Mutating a nanobody against proteic killer suppression protein

Target, proteic killer suppression protein from Pseudomonadota: MIQSTKGKLATDAANGHYGKGFPSDLVKRTRAMLSALHAASVLDDLRFPPGNNLEELKGDRAGQHSVRINKQWRICFVWTETGPADVEIVDYH

Starting nanobody, numbered sequentially along the chain: QLQLVESGGGLVQAGGSMRLSCAASRNFDIDLWGWHRQAPGKQRELVAKIADDFIKYADSVKGRFTISRDNTKNTVYLQMNSLKVEDTAVYYCAASLLLDSPGYWGQGTQVTVSS

A model of the two together, with the target as the first chain:
């Protein structure tokens, strides 16, 4: 279960809202991936389907993981015992 | 005022098959469907979840049960094969809009597996 969101995009998306800075053609995929994050019981649940591209992040985001919306946009989060926290929608342009 | 209505339960012999259905009363964009069950004297437990392409099963039902949905009918299904006496329970449909948890529950349908 999603414990918290970080930033306006993720917070709005958790309430079903998307702003001008987010591609409208990615809304369905993003909603589906947020629902998968919310439904996951353990981190490894997110390895399937493989198109999620679950990845452990490094550098400035060490301790985080990401799943991919597309080649540019990701959802980043910290996996905790109770689920994903600080869920953030990030533009990796 | 979303209502969930389960159907398809009943009595079945061990080794048999049964399909449960759960229909939503209104055309909502349901993000997460679930099936849960509660055996006598036990806590309610997850059986399966589905959110778009994401599917999770309880270990006890993997390979025997299949969750699926038909968004055009606002309906989720649970196909139960190779049923065991241990699968005897009241089965509950659950649905969540967006990230609510858990949003809505059905009244439940009894599944009884006899040896």
């Amino acid at each position: 279960m999603i414990q918290s969101t970080k930033g306006k995009l993720a917070t709005d998306a958790a309430n079903g809202h998307y702003g001008k800075g987010f591609p409208s053609d990615l809304v369905k995929r993003t909603r589906a991936m947020l629902s998968a994050l919310h439904a996951a019981s353990v981190l490894d649940d997110l390895r399937f389907p493989p198109g999620n591209n679950l990845e452990e992040l490094k550098g400035d985001r060490a301790g985080q993981h990401s799943v991919r919306i597309n080649k540019q946009w990701r959802i980043c989060f910290v996996w905790t015992e109770t689920g994903p926290a600080d869920v953030e929608i990030v533009d990796y342009h | 005022q979303l209502q969930l209505v389960e159907s398809g339960g009943g009595l079945v012999q061990a080794g048999g098959s049964m399909r449960l259905s759960c229909a939503a009363s209104r055309n909502f964009d349901i993000d997460l469907w679930g099936w849960h069950r509660q055996a006598p004297g036990k806590q309610r437990e997850l059986v399966a979840k589905i959110a778009d392409d994401f599917i999770k099963y309880a270990d006890s039902v993997k390979g025997r049960f299949t969750i699926s949905r038909d968004n055009t009918k606002n309906t989720v299904y649970l196909q139960m094969n190779s049923l065991k006496v241990e699968d005897t329970a009241v089965y509950y449909c659950a649905a969540s809009l967006l990230l609510d948890s858990p949003g809505y529950w059905g009244q439940g349908t009894q599944v009884t597996v006899s040896s």

Nothing was measured: all structures were computed, and each effect was judged by a prediction model's score for the interface.

1. The first variant changed binder D to E at position 31 in CDR1, plus D to G at 100 and S to T at 101 in CDR3. Predicted binding was greatly reduced. D31 had formed a salt bridge with target R31, D100 had grazed target H38, and S101 had rested on target M1. The variant could not be placed reliably, and no single mutation could be blamed. The starting design remained the incumbent.

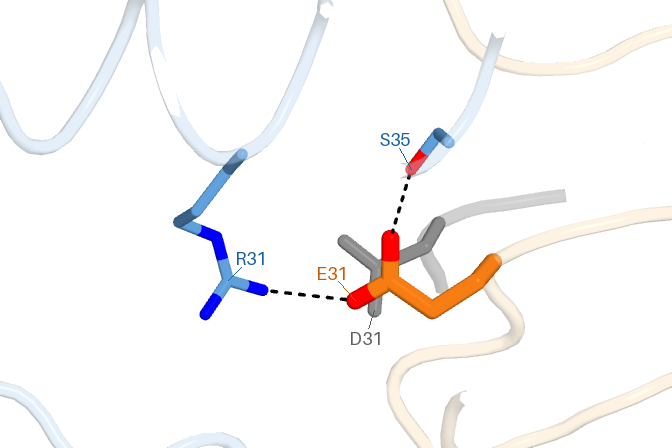
D to E at position 31 near target R31 and S35, with the old side chain gray, the new one orange and target residues blue. Throughout, dashed lines are the polar contacts of just the one model drawn; the text follows the consensus of the predictions, so the two can differ.

2. Two CDR3 mutations, L to R at position 97 and P to S at 102, improved predicted binding. L97 had lacked a steady partner, whereas R97 made a backbone hydrogen bond to target H38. Position 102 had no lasting contact either way. Packing of binder D53 on target P49 and binder L99 on target I2 was lost. Perhaps the loop settled differently, though the two effects were not separated. Both mutations were kept.

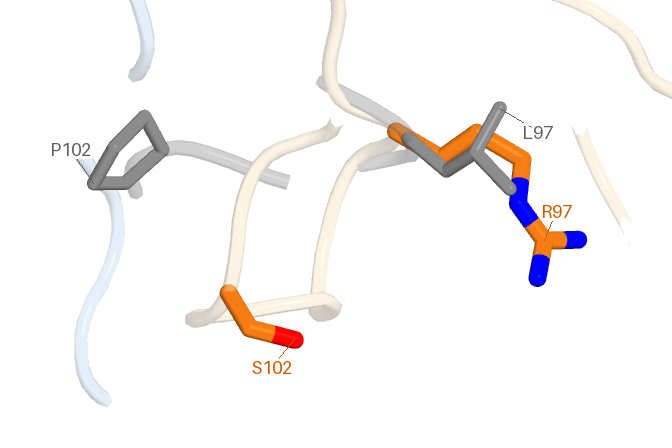
L to R at position 97 and P to S at 102, with the old binder laid onto the new pose and no target residue close enough to draw.

3. With binder D to K at position 31 and F to W at 54 in CDR2, the variant was far inferior by the score and was dropped. D31 had paired with target R31, and F54 had lain against target A36, A39 and D45. No dependable pose emerged. Lysine may have been repelled by the arginine, or tryptophan may have been too large for the alanine patch.

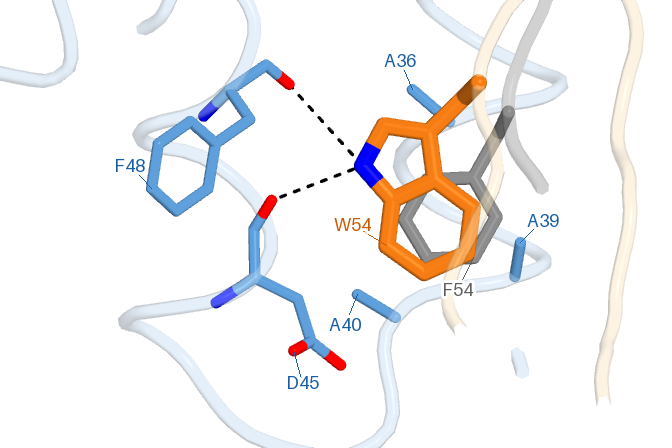
F to W at position 54, with target A36, A39, A40, D45 and F48.

4. Changing L to G at position 99 in CDR3 improved predicted binding. Leucine had packed against target T5 and A14, while glycine only brushed A14 and N15. Elsewhere, binder K49 gained packing on target A39. Removing the side chain may have relieved crowding or freed the loop to turn more comfortably. This variant became the incumbent.

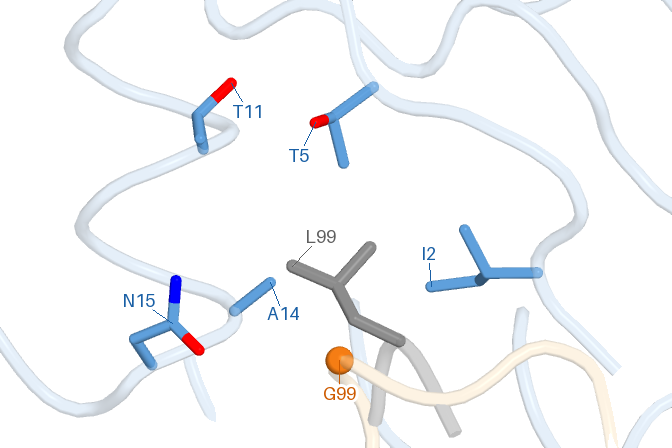
L to G at position 99, with target I2, T5, T11, A14 and N15.

5. The binder next took F to Y at position 54, L to M at 98 and S to L at 101. Predicted binding was sharply reduced. Of the target partners of F54 (A36, A39 and D45), tyrosine kept only A39, suggesting that its hydroxyl fitted poorly. M98 retained target A14, L34 and H38 and added I2, while position 101 stayed marginal. Binder S96 gained target M1, but K49 and K56 lost packing and R97 lost its hydrogen bond. The cause was not isolated, and the incumbent stood.

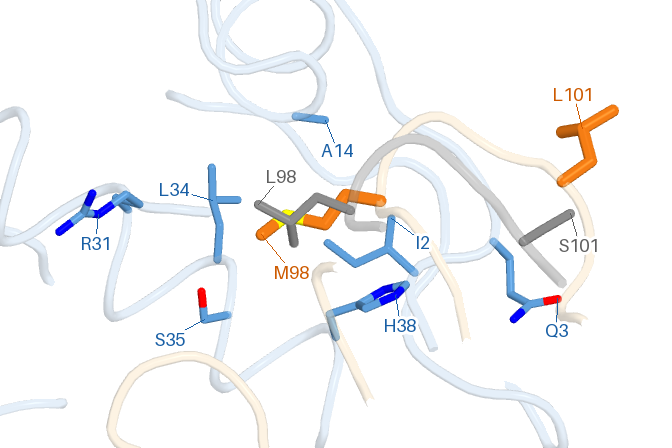
L to M at position 98 and S to L at 101, with target I2, Q3, A14, R31, L34, S35 and H38.

6. A lone mutation, L to S at position 98, left the binder far inferior by the score, without a trustworthy pose. Leucine had nestled among target A14, L34 and H38. A small polar serine probably could not cover this largely nonpolar patch. L98 stayed.

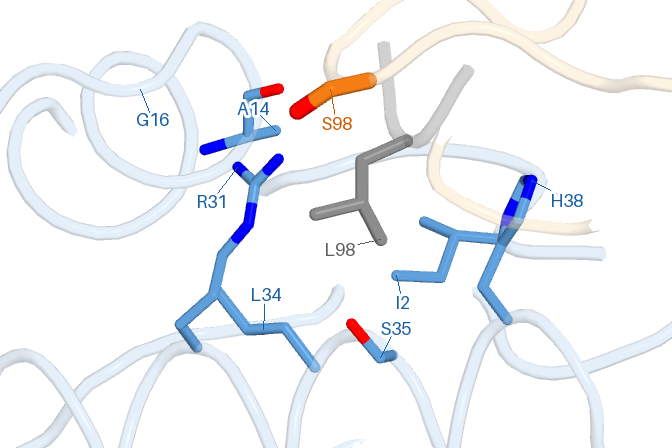
L to S at position 98, laid onto the earlier design's pose, with target I2, A14, G16, R31, L34, S35 and H38.

7. Mutating K to L at position 56 in CDR2 reduced predicted binding. Lysine had packed against target S41 and D45 and formed a salt bridge with D45. Leucine still touched D45 but offered its carboxylate no countercharge, the likely reason for the decline. Binder F54 also lost contact with D45. The incumbent kept its lysine.

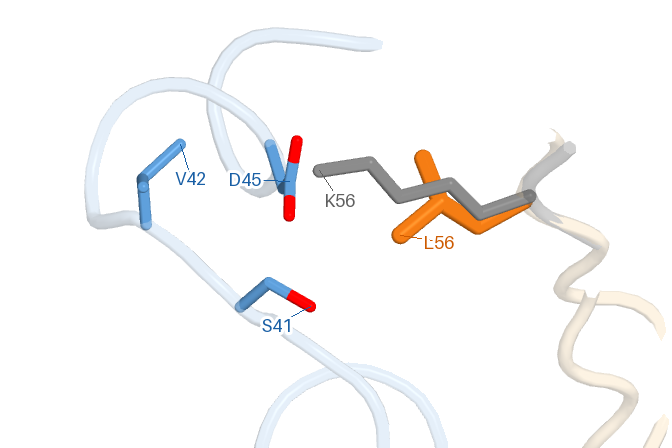
K to L at position 56, with target S41, V42 and D45.

8. Binder L to F at position 98 greatly reduced predicted binding and was discarded. Where leucine had fitted against target A14, L34 and H38, phenylalanine gave no reliable placement. Hydrophobicity alone seemed insufficient, and the rigid ring was probably the wrong size or shape for the site.

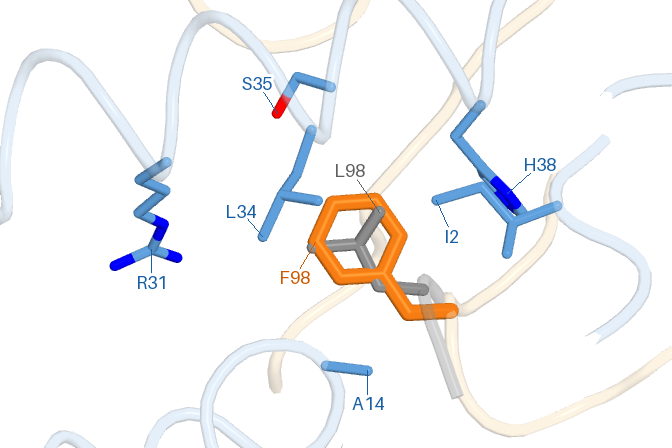
L to F at position 98, with target I2, A14, R31, L34, S35 and H38.

9. This variant combined binder L to T at position 32, K to Q at 49 and K to T at 56. By the score it was far inferior, and its pose was uncertain. L32 had covered target H38 and A39, K49 had hydrogen-bonded to target S41 and the A39 backbone, and K56 had paired with target D45. Losing nonpolar surface and two positive charges together plausibly undid this region, though each share was unknown. None was kept.

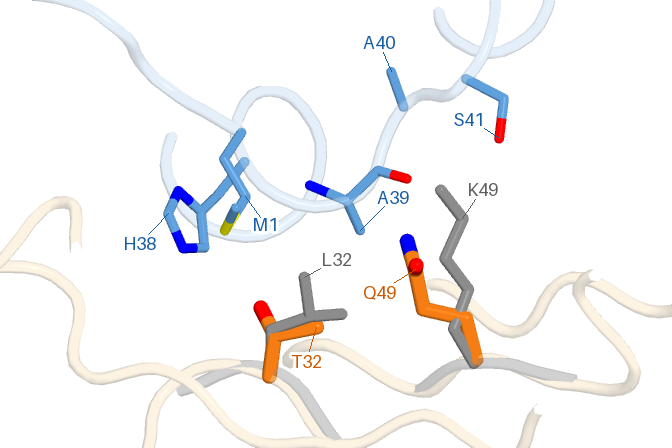
K to Q at position 49 and L to T at 32, laid onto the earlier design's pose, with target M1, H38, A39, A40 and S41.

10. After A to T at position 51 in CDR2, predicted binding was reduced. Alanine had sat against target S35, whereas threonine merely skimmed S35 and A39. Binder D52 lost target A32 and binder F54 lost target A36 and D45, although binder S101 gained target Q3. The branched side chain may have propped CDR2 away from the helix. Alanine was retained.

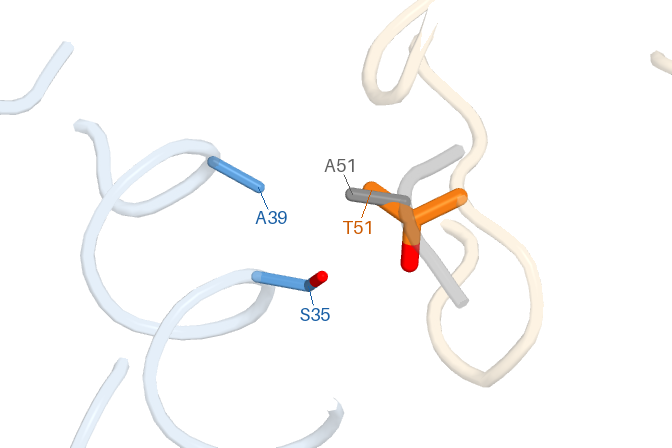
A to T at position 51, with target S35 and A39.

11. Pairing L to I at position 98 with D to G at 100 left predicted binding essentially unchanged. Isoleucine reached the same target residues as leucine: A14, L34 and H38. Glycine gave up the faint contacts of D100 with target M1, I2 and H38, and binder R97 lost its backbone hydrogen bond. An aliphatic side chain of leucine's size appeared acceptable at 98, but the incumbent was not replaced.

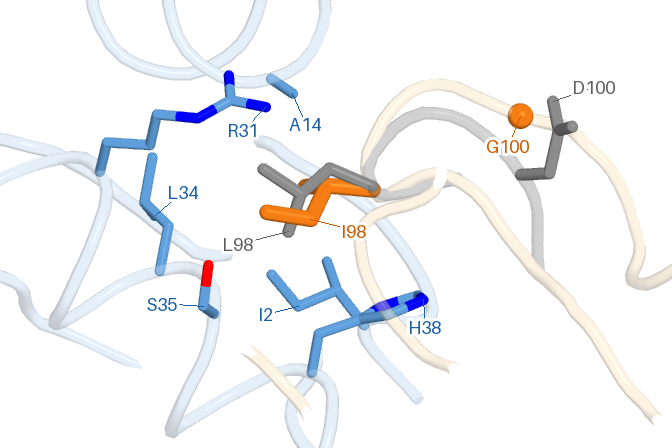
L to I at position 98 and D to G at 100, with target I2, A14, R31, L34, S35 and H38.

12. A variant with binder G to Y at position 99 was inferior by the score. Tyrosine packed against target N15, where glycine had only grazed A14 and N15. Both leucine and tyrosine had now made firmer contact than glycine yet fared worse, suggesting that small size or backbone freedom mattered more here. Glycine stayed.

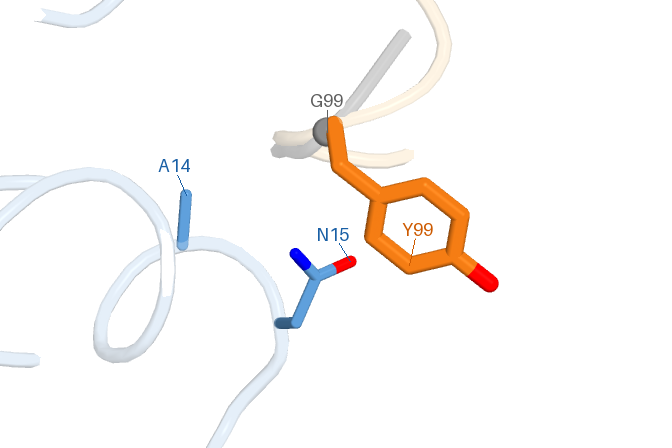
G to Y at position 99, with target A14 and N15.

13. In CDR3, S to T at position 101 and G to Y at 103 together improved predicted binding. Both old residues had made only glancing contact with the target's N-terminus. Now T101 packed against target Q3 and Y103 against target M1. An aromatic ring suits methionine, and threonine adds a methyl group, so either could have helped. Both entered the incumbent.

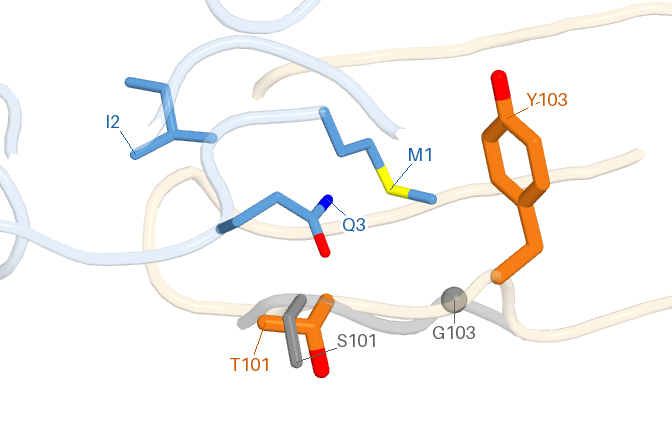
S to T at position 101 and G to Y at 103, with target M1, I2 and Q3.

14. The next variant carried F to Y at position 28 and D to G at 29 in CDR1, with D to T at 53 in CDR2. It was superior by the score. None of these positions held a steady target contact before or after, so contacts did not explain the gain. All three mutations were carried forward.

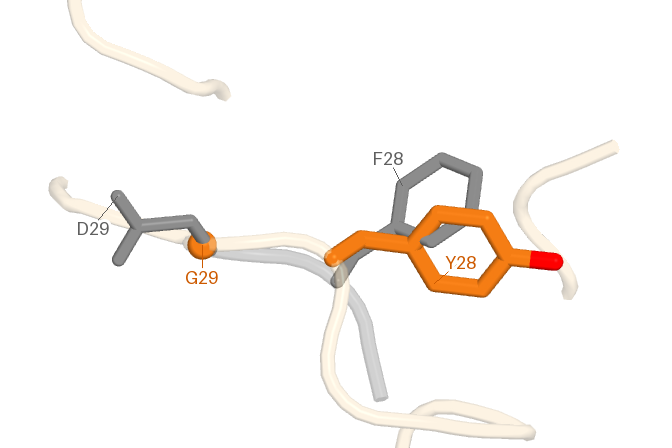
D to G at position 29 and F to Y at 28, with no target residue near enough to draw.

15. Binder Y to V at position 103 reduced predicted binding. Both side chains lay against target M1, so the partner was the same. The broad ring probably covered the methionine better than the short valine could. Tyrosine remained.

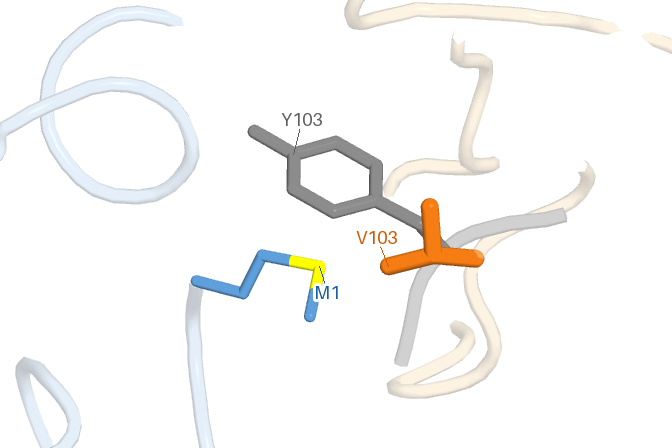
Y to V at position 103, with target M1.

16. With binder D to E at position 31 and T to L at 101, predicted binding was reduced. In the incumbent, D31 packed against target S35 and hydrogen-bonded to it. The longer glutamate kept that bond and formed a salt bridge with target R31, but lost the packing. L101 met target Q3, as threonine had. The added salt bridge did not make the pair beneficial, and neither mutation was kept.

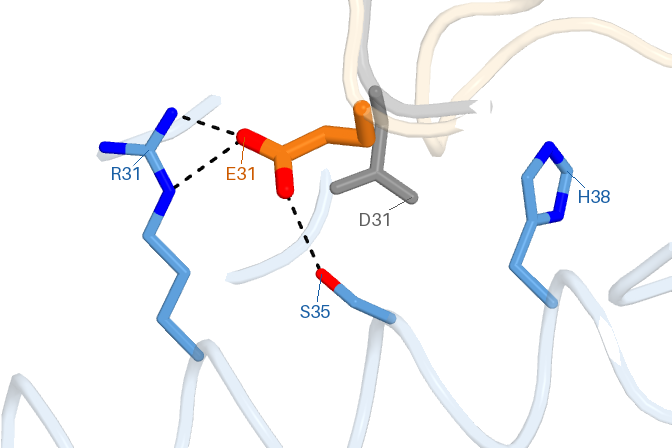
D to E at position 31, with target R31, S35 and H38.

17. Two CDR2 mutations, D to F at position 52 and K to R at 56, gave a variant far inferior by the score. F52 kept target A32 and added K28. R56 preserved the salt bridge to target D45 and gained a hydrogen bond to S41, but stopped packing on D45. Binder D31 traded target S35 for R31, and binder G99 gained a backbone hydrogen bond with target A14. These contacts did not account for so large a loss. The incumbent stood.

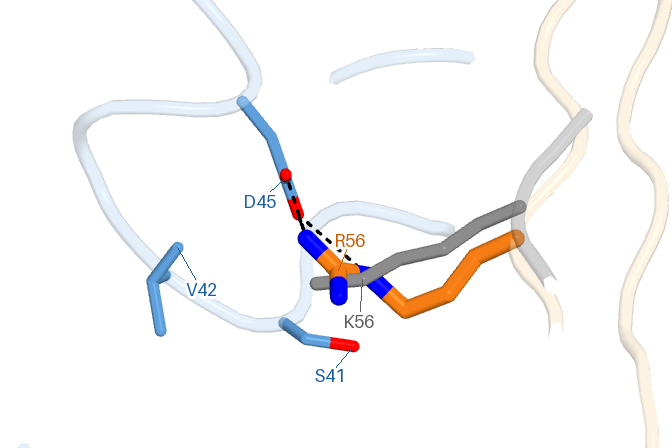
K to R at position 56, with target S41, V42 and D45.

18. Binder L to Y at position 32, L to F at 98 and Y to D at 103 were tried together. Predicted binding was greatly reduced, with no credible pose. L32 had touched target H38 and A39, L98 the patch around target L34, and Y103 target M1. Phenylalanine at 98 had already been very damaging alone and may have sufficed here. All three were discarded.

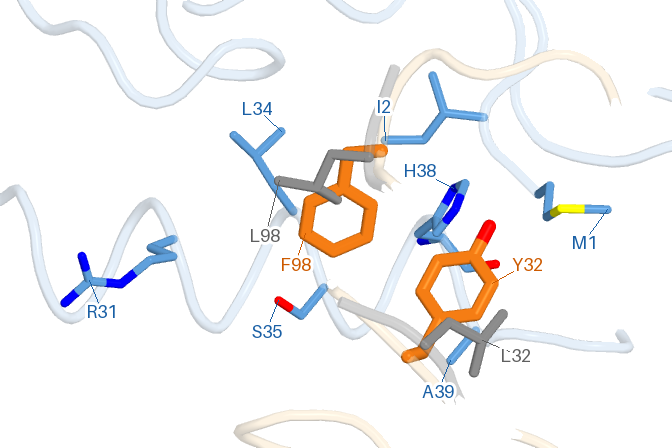
L to F at position 98 and L to Y at 32, laid onto the earlier design's pose, with target M1, I2, R31, L34, S35, H38 and A39.

19. A CDR3 variant with L to V at position 98, T to Y at 101 and Y to V at 103 was far inferior by the score. V98 gained target I2 but lost L34, perhaps being too short. Y101 added target S4 to Q3, and V103, already unfavorable alone, still met target M1. Binder D31 and A51 lost target S35, although D52 gained a backbone hydrogen bond to it. The effects could not be separated, and the incumbent was retained.

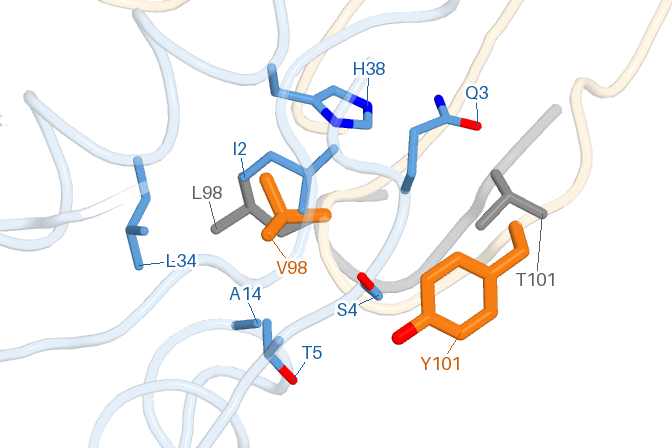
L to V at position 98 and T to Y at 101, with target I2, Q3, S4, T5, A14, L34 and H38.

The best design was variant 14, far superior to the start by the score and with a confidently predicted interface. It carried F to Y at position 28, D to G at 29, D to T at 53, L to R at 97, L to G at 99, S to T at 101, P to S at 102 and G to Y at 103.

Final sequence: QLQLVESGGGLVQAGGSMRLSCAASRNYGIDLWGWHRQAPGKQRELVAKIADTFIKYADSVKGRFTISRDNTKNTVYLQMNSLKVEDTAVYYCAASRLGDTSYYWGQGTQVTVSS

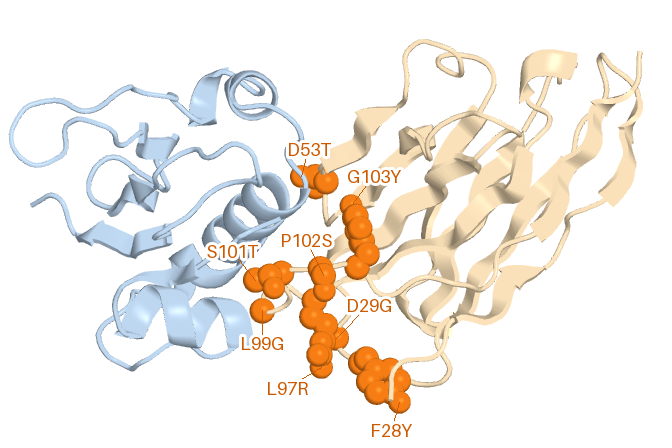
The whole final complex, with the target pale blue, the binder pale orange and side chains that differ from the start as orange spheres.

In CDR3, the predictions favored a branched aliphatic residue of leucine's size at 98, against target A14, L34 and H38. They also favored glycine at 99 and tyrosine at 103 on target M1, accompanied by threonine at 101 on target Q3. Binder S96 and R97 supplied hydrogen bonds to target H38.

In CDR2, they favored a small residue at 51 against target S35 and lysine at 56 opposite target D45. The best design also retained F54 over target A36, A39 and A40, K49 bonding to target A39 and S41, L32 on target H38 and A39, and D31 at target S35, although these four positions were changed only in combinations.

The predictions argued against serine or phenylalanine at 98, bulk at 99, threonine at 51, valine at 103 and loss of the positive charge at 56. Extra contacts alone were a poor guide, since several variants gained them while predicted binding fell.